# Engineering a Minibinder Against a 4-Vinyl Reductase Domain Protein

The target was a 4-vinyl reductase (4VR) domain-containing protein from Marinomonas: MKGTVFNHFQEMIEEQFGMECWETLLDKCDLPSGGIYTSAETYDDQEILSLVVALSEYSAVPVPDLVEAFGRYLYSGLAHSLPPSMMNFPDLWSLLEAVDSVIHVEVNKLYPDALTPKILVTEKRDNGVTLYYQSPRKMCLLAIGLVHQAADNFGTPVTIKHTCCMNEGADHCSMLIERG

The starting design was a 74-residue minibinder: NLLAKKIMKKIMKLAKNPGLERLVRKAFRSAVRFFDKQSKKSSGRASRINMQLAFFFAKEQRPYHERVKARKAA

The predicted pose of the binder on its target:
């Protein structure tokens, strides 16, 4: 996982749980990185998992809820990292259709050996889409958080039903997204 | 890089006090974040130099962290 992701996670924790929370998590989680990340380097995914578990214990918030909350927070950080022309979509649905091509192109240009998620719209309806998600990281709750925040930014709040999940043994996740 | 030398000297002065471990960690993190941000704002050689300085501070904090951990275990 890129150091940028960890830096956004730290920012969320400091804003939402306080400055001392982050230091407490670092004291607890003896991380190989020491909890200090450069944005350009890649760090073990186990470090983010350890931090999320420790945050769950600190805050008494379940891990799934924290991962989704981080997805919501991360959207703004990722959007600011991209050129405005690449984030100039007329609506939520056009953004979701373009996500795989945008992510695949930009990640491969900068990090040719990076693992990229596969995200595709597999079905369109008048009131929503079905989203296919596949990644070696199996972080569909993070993707759900990202979609919710994108929807809110477009003024199109959605409901999301997770109809199959890689974390339950499927070879992909399927998410039914409907304007609500 | 004169700024990096000043920052490291200040961090090492703080590191002499075992009661300031969190402050030293925060200082290392601030240095890493500063040079990481400067790398993104610059291009070419300047960007690479700033990236290397961010890596330098990120690597230098690890021996400090291990020494602190060893002292607490003793």

All structures and binding outcomes here were computed predictions, not measurements.

The site on the target combined an acidic helical surface (E20, E23, D27) with a loop offering hydrophobic I36, the hydroxyls of T38 and S39, and acidic D30 and E41. The binder's second helix ran from the acidic surface to that loop, and its third helix lay along the loop. Each round applied a set of swaps to the best design so far, called the parent.

## The acidic helix and the neighboring loop

Round 1 combined R25K, K40Q, A54L and Q61L. In this variant, predicted binding was far weaker than in the parent. Binder R25 had formed salt bridges with target E23 and D27 and a hydrogen bond to the E23 backbone, while binder K40 and Q61 had hydrogen-bonded to target S39 and S33, respectively. Lysine keeps arginine's charge but lacks its broad, branched head, a possible cost here. The variant could not be placed reliably, leaving the cause uncertain.

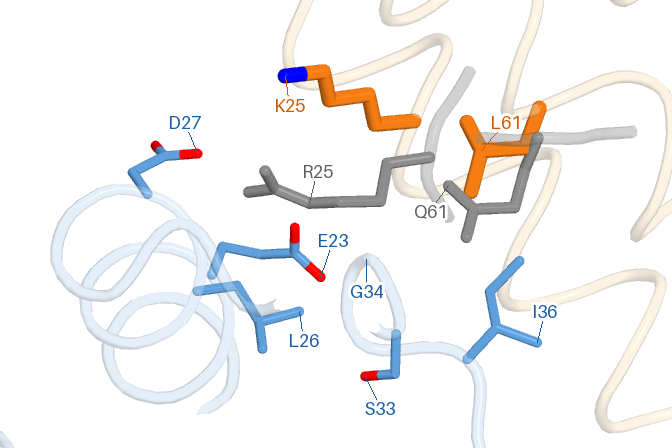
R25K and Q61L near target E23, D27, S33 and I36, with old side chains in gray, new ones in orange and target residues in blue. Only one of the repeated predictions is pictured each time, with dashes for its possible hydrogen bonds; the text follows the consensus of the predictions, so the two can differ.

With D36S and Q61W in place in round 2, the binder was predicted to underperform the parent. Binder D36 had hydrogen-bonded to the side chain and backbone of target S39, whereas the shorter, uncharged serine held no lasting contact. Binder W61 rested against target G34 and I36 but gave up the bond to the S33 backbone. Either loss could have mattered.

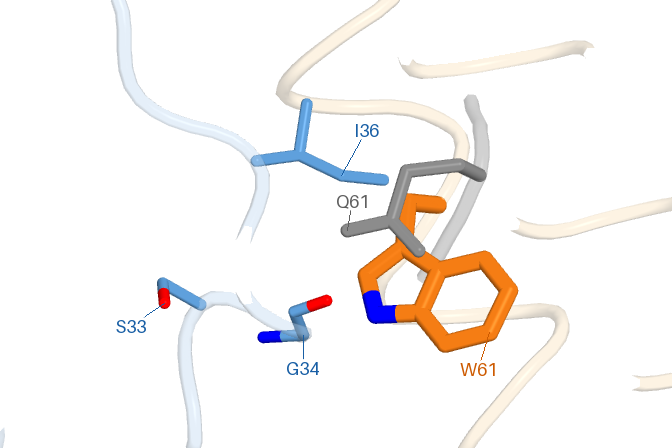
Q61W beside target S33, G34 and I36.

Round 3 introduced R22V, R25K, F55Y and Q61R, and the modelled variant seemed to bind far less strongly than the parent. No dependable pose emerged. Valine could not have kept the salt bridges from binder R22 to target E20 and D27, so a poorer hold on the acidic helix was one plausible explanation.

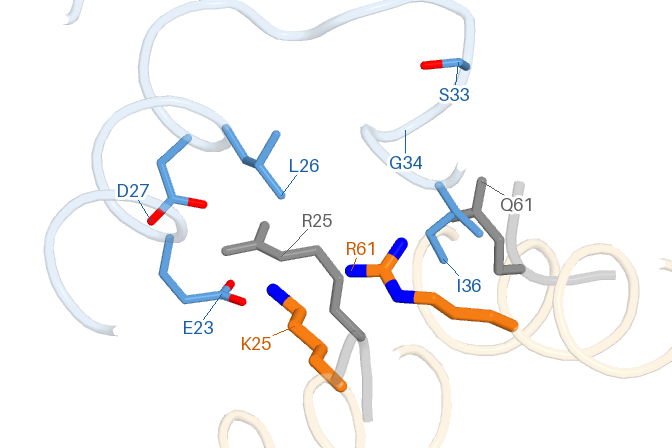
R25K and Q61R with target E23, D27, S33 and I36.

## Around target I36 and E23

In the A58F and R62Q variant of round 4, the computed association was far weaker than in the parent. Binder A58 had only grazed target I36 and T38, as binder R62 had target P32. Light contact need not mean spare room, and a phenyl ring may have crowded the loop, although no reliable placement was available to confirm this.

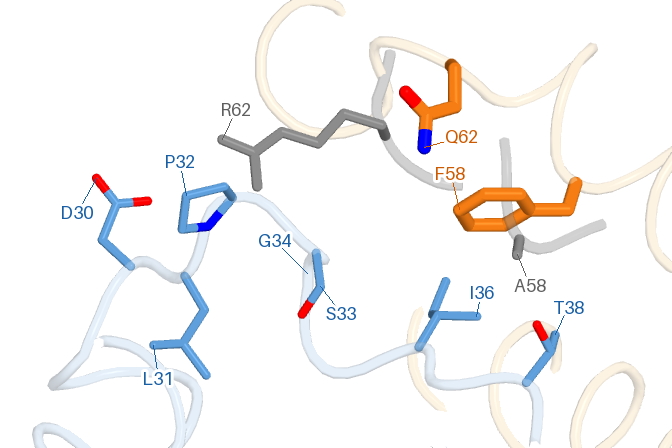
A58F and R62Q along the target loop, including P32, I36 and T38.

With K26I and Q61H in round 5, the binder outperformed the parent in the prediction. Binder I26 still lay against target E23, though the lysine's salt bridge to target E20 was gone. Binder H61 lost the hydrogen bond to target S33 but packed against G34 as well as I36, and binder R33 gained a hydrogen bond to target Q10. A compact ring may suit the exposed backbone of a glycine, but neither swap was tested alone. Both were carried forward.

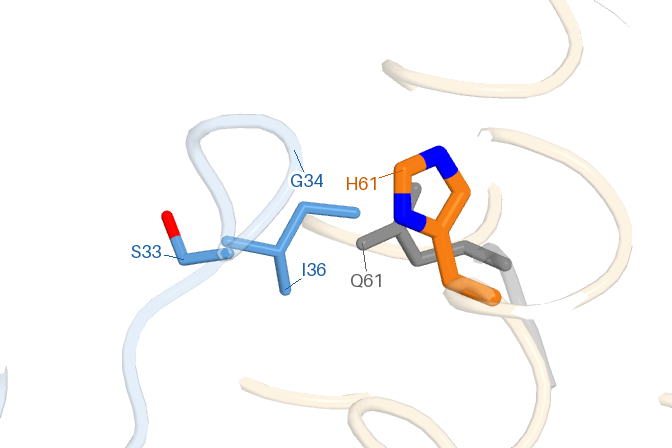
Q61H next to target S33, G34 and I36.

Round 6 paired R25K with R29G, and the variant appeared in the model to bind far less strongly than the new parent. Both binder arginines had formed salt bridges with target E23, and R29 had also leaned on target Q10 and I36. The variant had no trustworthy pose. Glycine removes the side chain and tends to destabilize helices, so it may have harmed both contact and shape.

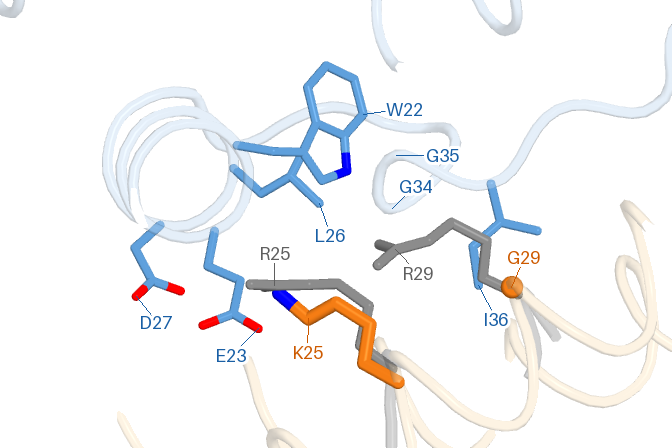
R25K and R29G near target E23, L26, D27 and I36.

In round 7, the R25E and A58I variant had far weaker predicted binding than the parent. Binder E25 kept none of the arginine's contacts with target E23, L26 and D27, probably because it set a negative charge against an acidic surface. Binder I58 did pack against target T38, but binder V32 lost its own contact there.

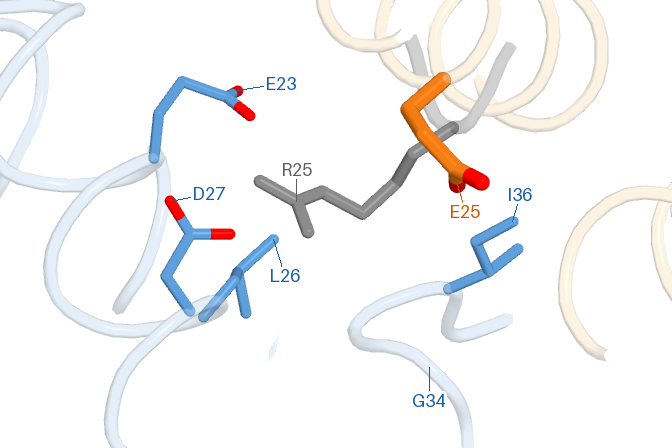
R25E with target E23, L26 and D27.

With F28S and R29A in round 8, the binder was expected to fall short of the parent. Binder position 28 only brushed target I36 before and after. Binder A29 still touched I36 but could not pair with target E23, and the unchanged binder R25 lost its bonds to target D27 and the E23 backbone. The swaps thus seemed to disturb a neighbor too.

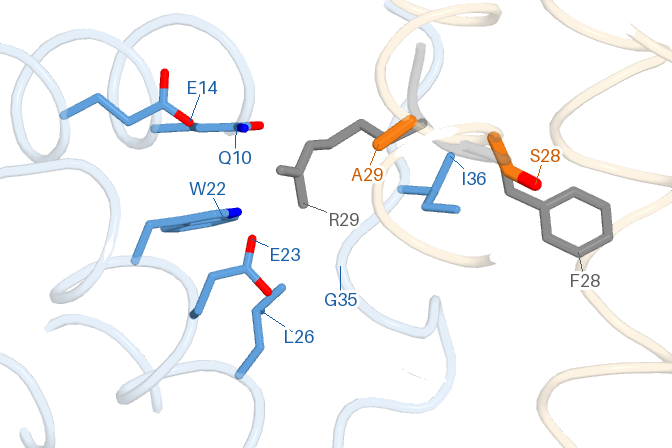
R29A and F28S near target Q10, E23 and I36.

Round 9 brought R22Y, A54T, A58F and H61W, and the modelled variant seemed to bind much less strongly than the parent. It could not be positioned with confidence. Tyrosine removed the charge that had paired with target E20 and D27, while larger rings at binder positions 58 and 61 may have competed for space near target I36.

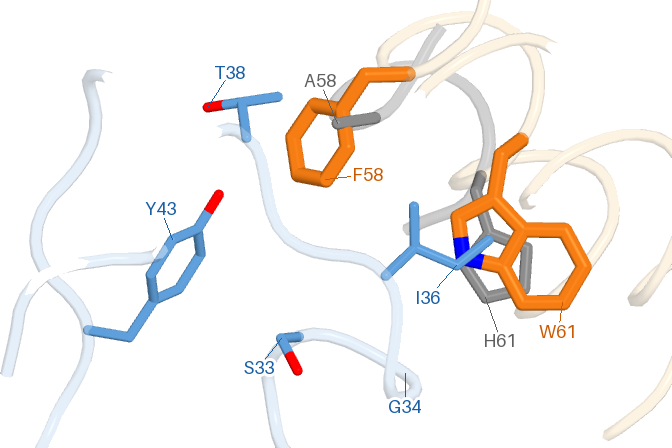
H61W and A58F beside target G34, I36 and T38.

In the R29H, M51I, A54N and R62V variant of round 10, computed binding was far weaker than in the parent. Binder positions 51, 54 and 62 had made only glancing contacts, whereas R29 had paired with target E23. Histidine, shorter and mostly neutral, was therefore a reasonable suspect, but the variant's pose was too uncertain to tell.

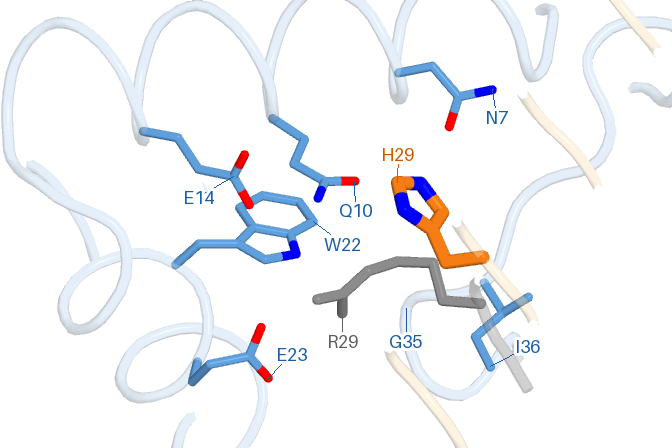
R29H, with the variant laid onto the earlier design's pose, near target Q10, E23 and I36.

With R22Q, R29M, F55L and R62M in round 11, the binder was predicted to do worse than the parent. Binder Q22 and M29 scarcely reached the target, and the arginines' salt bridges to target E20, E23 and D27 were gone. Binder L55 stayed against target E41, binder M62 settled on target S33 and G34, and binder K72 paired with target D27. These contacts apparently did not repay the losses along the acidic helix.

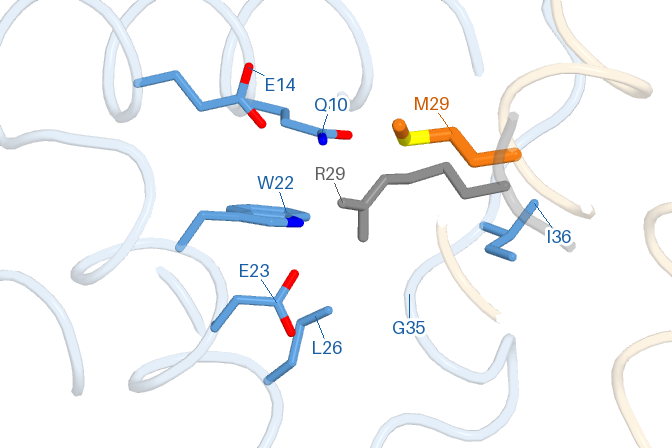
R29M with target Q10, E23 and I36.

## The target's T38 to E41 stretch and the interface rim

Round 12 combined L20K, K40F, F55I and K59R, and the variant appeared in the model to bind more strongly than the parent. Binder F40 packed against target S39, which the lysine had only skimmed. Binder I55 touched target A40 as well as E41, and binder R59 formed a salt bridge with E41 where lysine had made no lasting contact. Binder K20 stayed off the target, while binder D36 gained a hydrogen bond to target T38. A closer fit along this stretch probably helped, though no single swap could be credited. All four were carried forward.

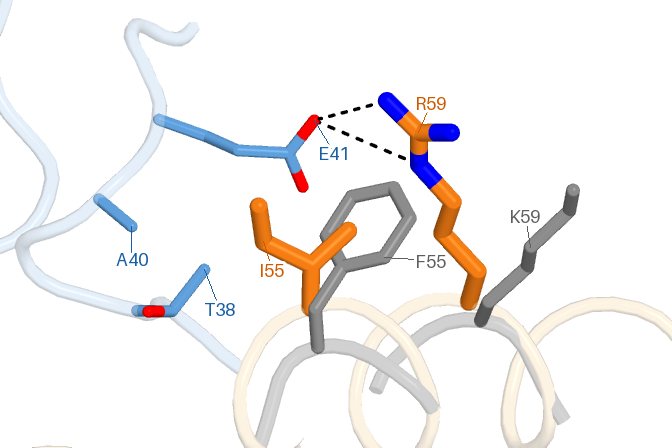
F55I and K59R beside target T38, A40 and E41.

In the R29H and D36Y variant of round 13, the predicted interaction was far weaker than in the parent. Binder R29 had paired with target E23, and binder D36 had hydrogen-bonded to target T38 and S39. No reliable pose was found, possibly because both parts of the site were disrupted together.

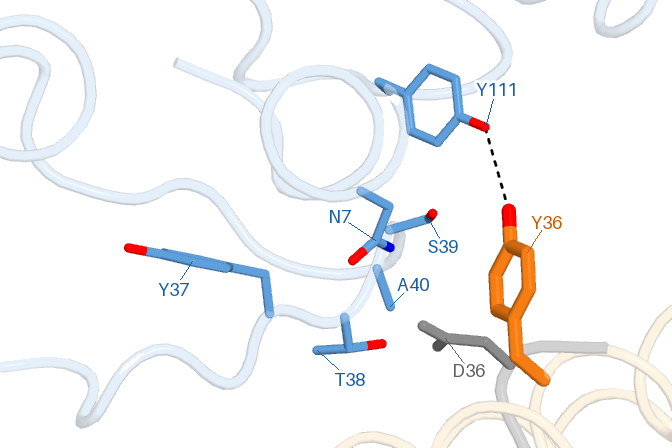
D36Y near target Y37, T38, S39 and A40.

With P63K and E66R in round 14, the binder was computed to outperform the parent. Neither position held a steady contact before or after. Binder R62 gained packing against target S33 and binder F28 lost it against target I36, which did not clearly explain the result. Removing a proline may have steadied the third helix, and added positive charge may have suited the acidic target. Both swaps were kept.

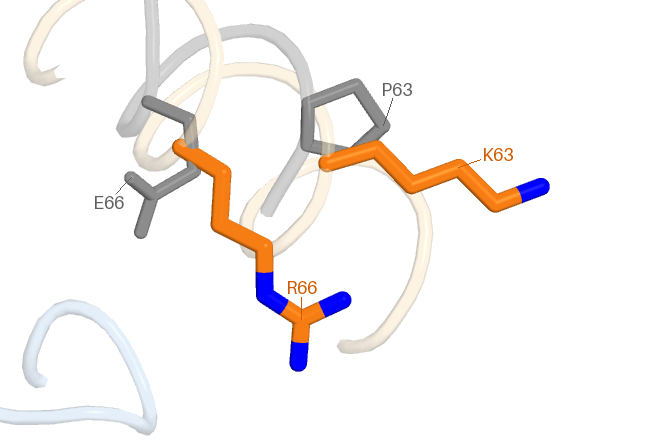
E66R and P63K, with no target residue close enough to be drawn.

Round 15 introduced S30A, S43K, R48L and H61Y, and the modelled variant seemed to bind about as strongly as the parent. The first three positions made no lasting target contact, and binder Y61 covered target G34 and I36 as histidine had. That surface apparently tolerated another ring. The parent was retained.

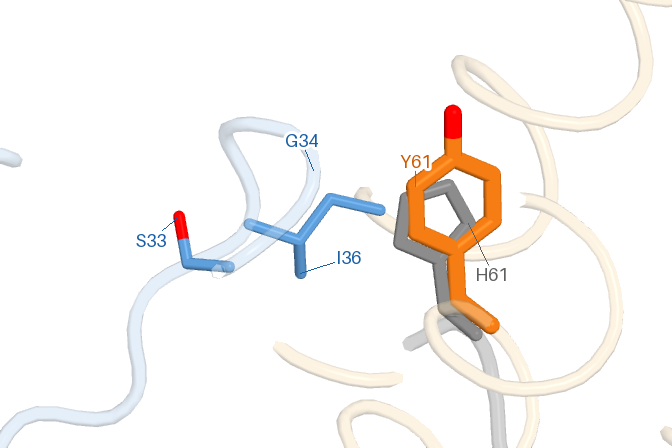
H61Y next to target S33, G34 and I36.

In the V32Y and I55L variant of round 16, predicted binding was weaker than in the parent. Binder Y32 still met target I36 and T38, but binder L55 touched target T38 in place of A40 and E41. Hydrogen bonds from binder R33 to target N7 and from binder D36 to target T38 disappeared, suggesting that the new shapes had shifted the fit.

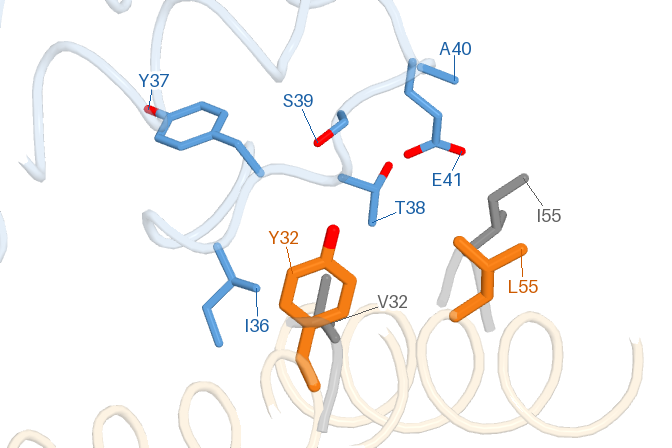
V32Y and I55L with target I36, T38, A40 and E41.

With R22K and D36Y in round 17, the binder was predicted to fall far below the parent. Binder K22 touched target E23 but, despite its charge, lost the salt bridges to E20 and D27. Binder Y36 merely grazed target S39 and made none of the aspartate's hydrogen bonds. Both changes plausibly contributed.

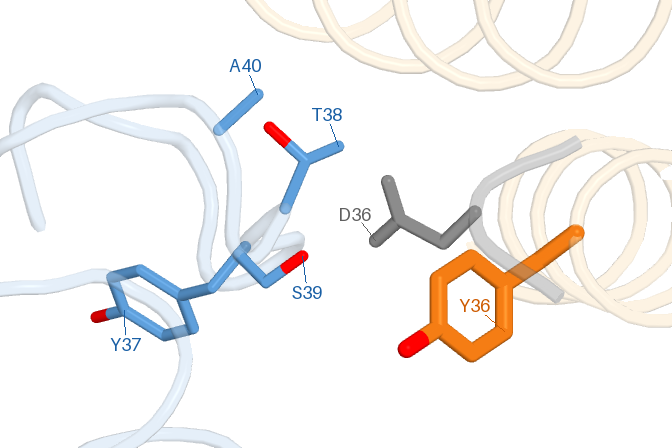
D36Y beside target T38 and S39.

## The interface as a whole

The best design came from round 14 and carried L20K, K26I, K40F, F55I, K59R, Q61H, P63K and E66R. Its predicted binding was far better than that of the starting design, and its interface was modelled with confidence.

Its sequence was: NLLAKKIMKKIMKLAKNPGKERLVRIAFRSAVRFFDKQSFKSSGRASRINMQLAIFFAREHRKYHRRVKARKAA

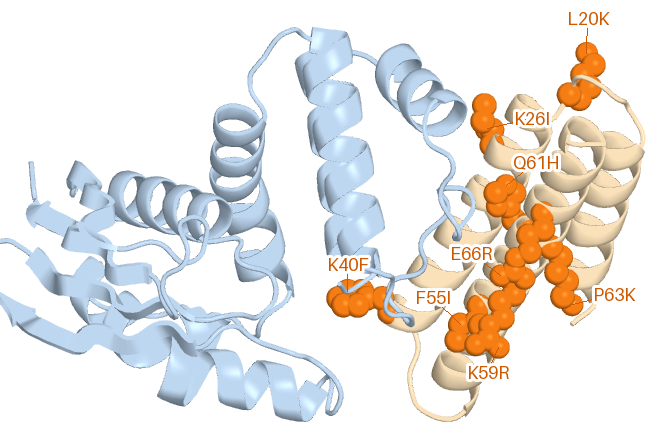
The final complex, with the target in pale blue, the binder in pale orange and side chains that differ from the start as orange spheres.

The predictions favored arginines at binder positions 22, 25 and 29, facing target E20, E23 and D27, and an aspartate at binder position 36 to hydrogen-bond with target T38 and S39. Between these polar anchors, the compact binder V32 covered target I36 and T38. On the third helix, the favored design set I55 against target A40 and E41, positive R59 and K69 against target E41 and D30, and a modest ring at position 61 over target G34 and I36. It also had basic residues in place of binder P63 and E66.

The predictions disfavored every variant that replaced binder R22, R25, R29 or D36, even where lysine preserved an arginine's charge, and every variant with more bulk at binder position 32, 54 or 58. Because the swaps always came in groups, these preferences remained inferences. Taken together, they favored keeping the arginines and aspartate intact and refining the fit along the target's loop without crowding it.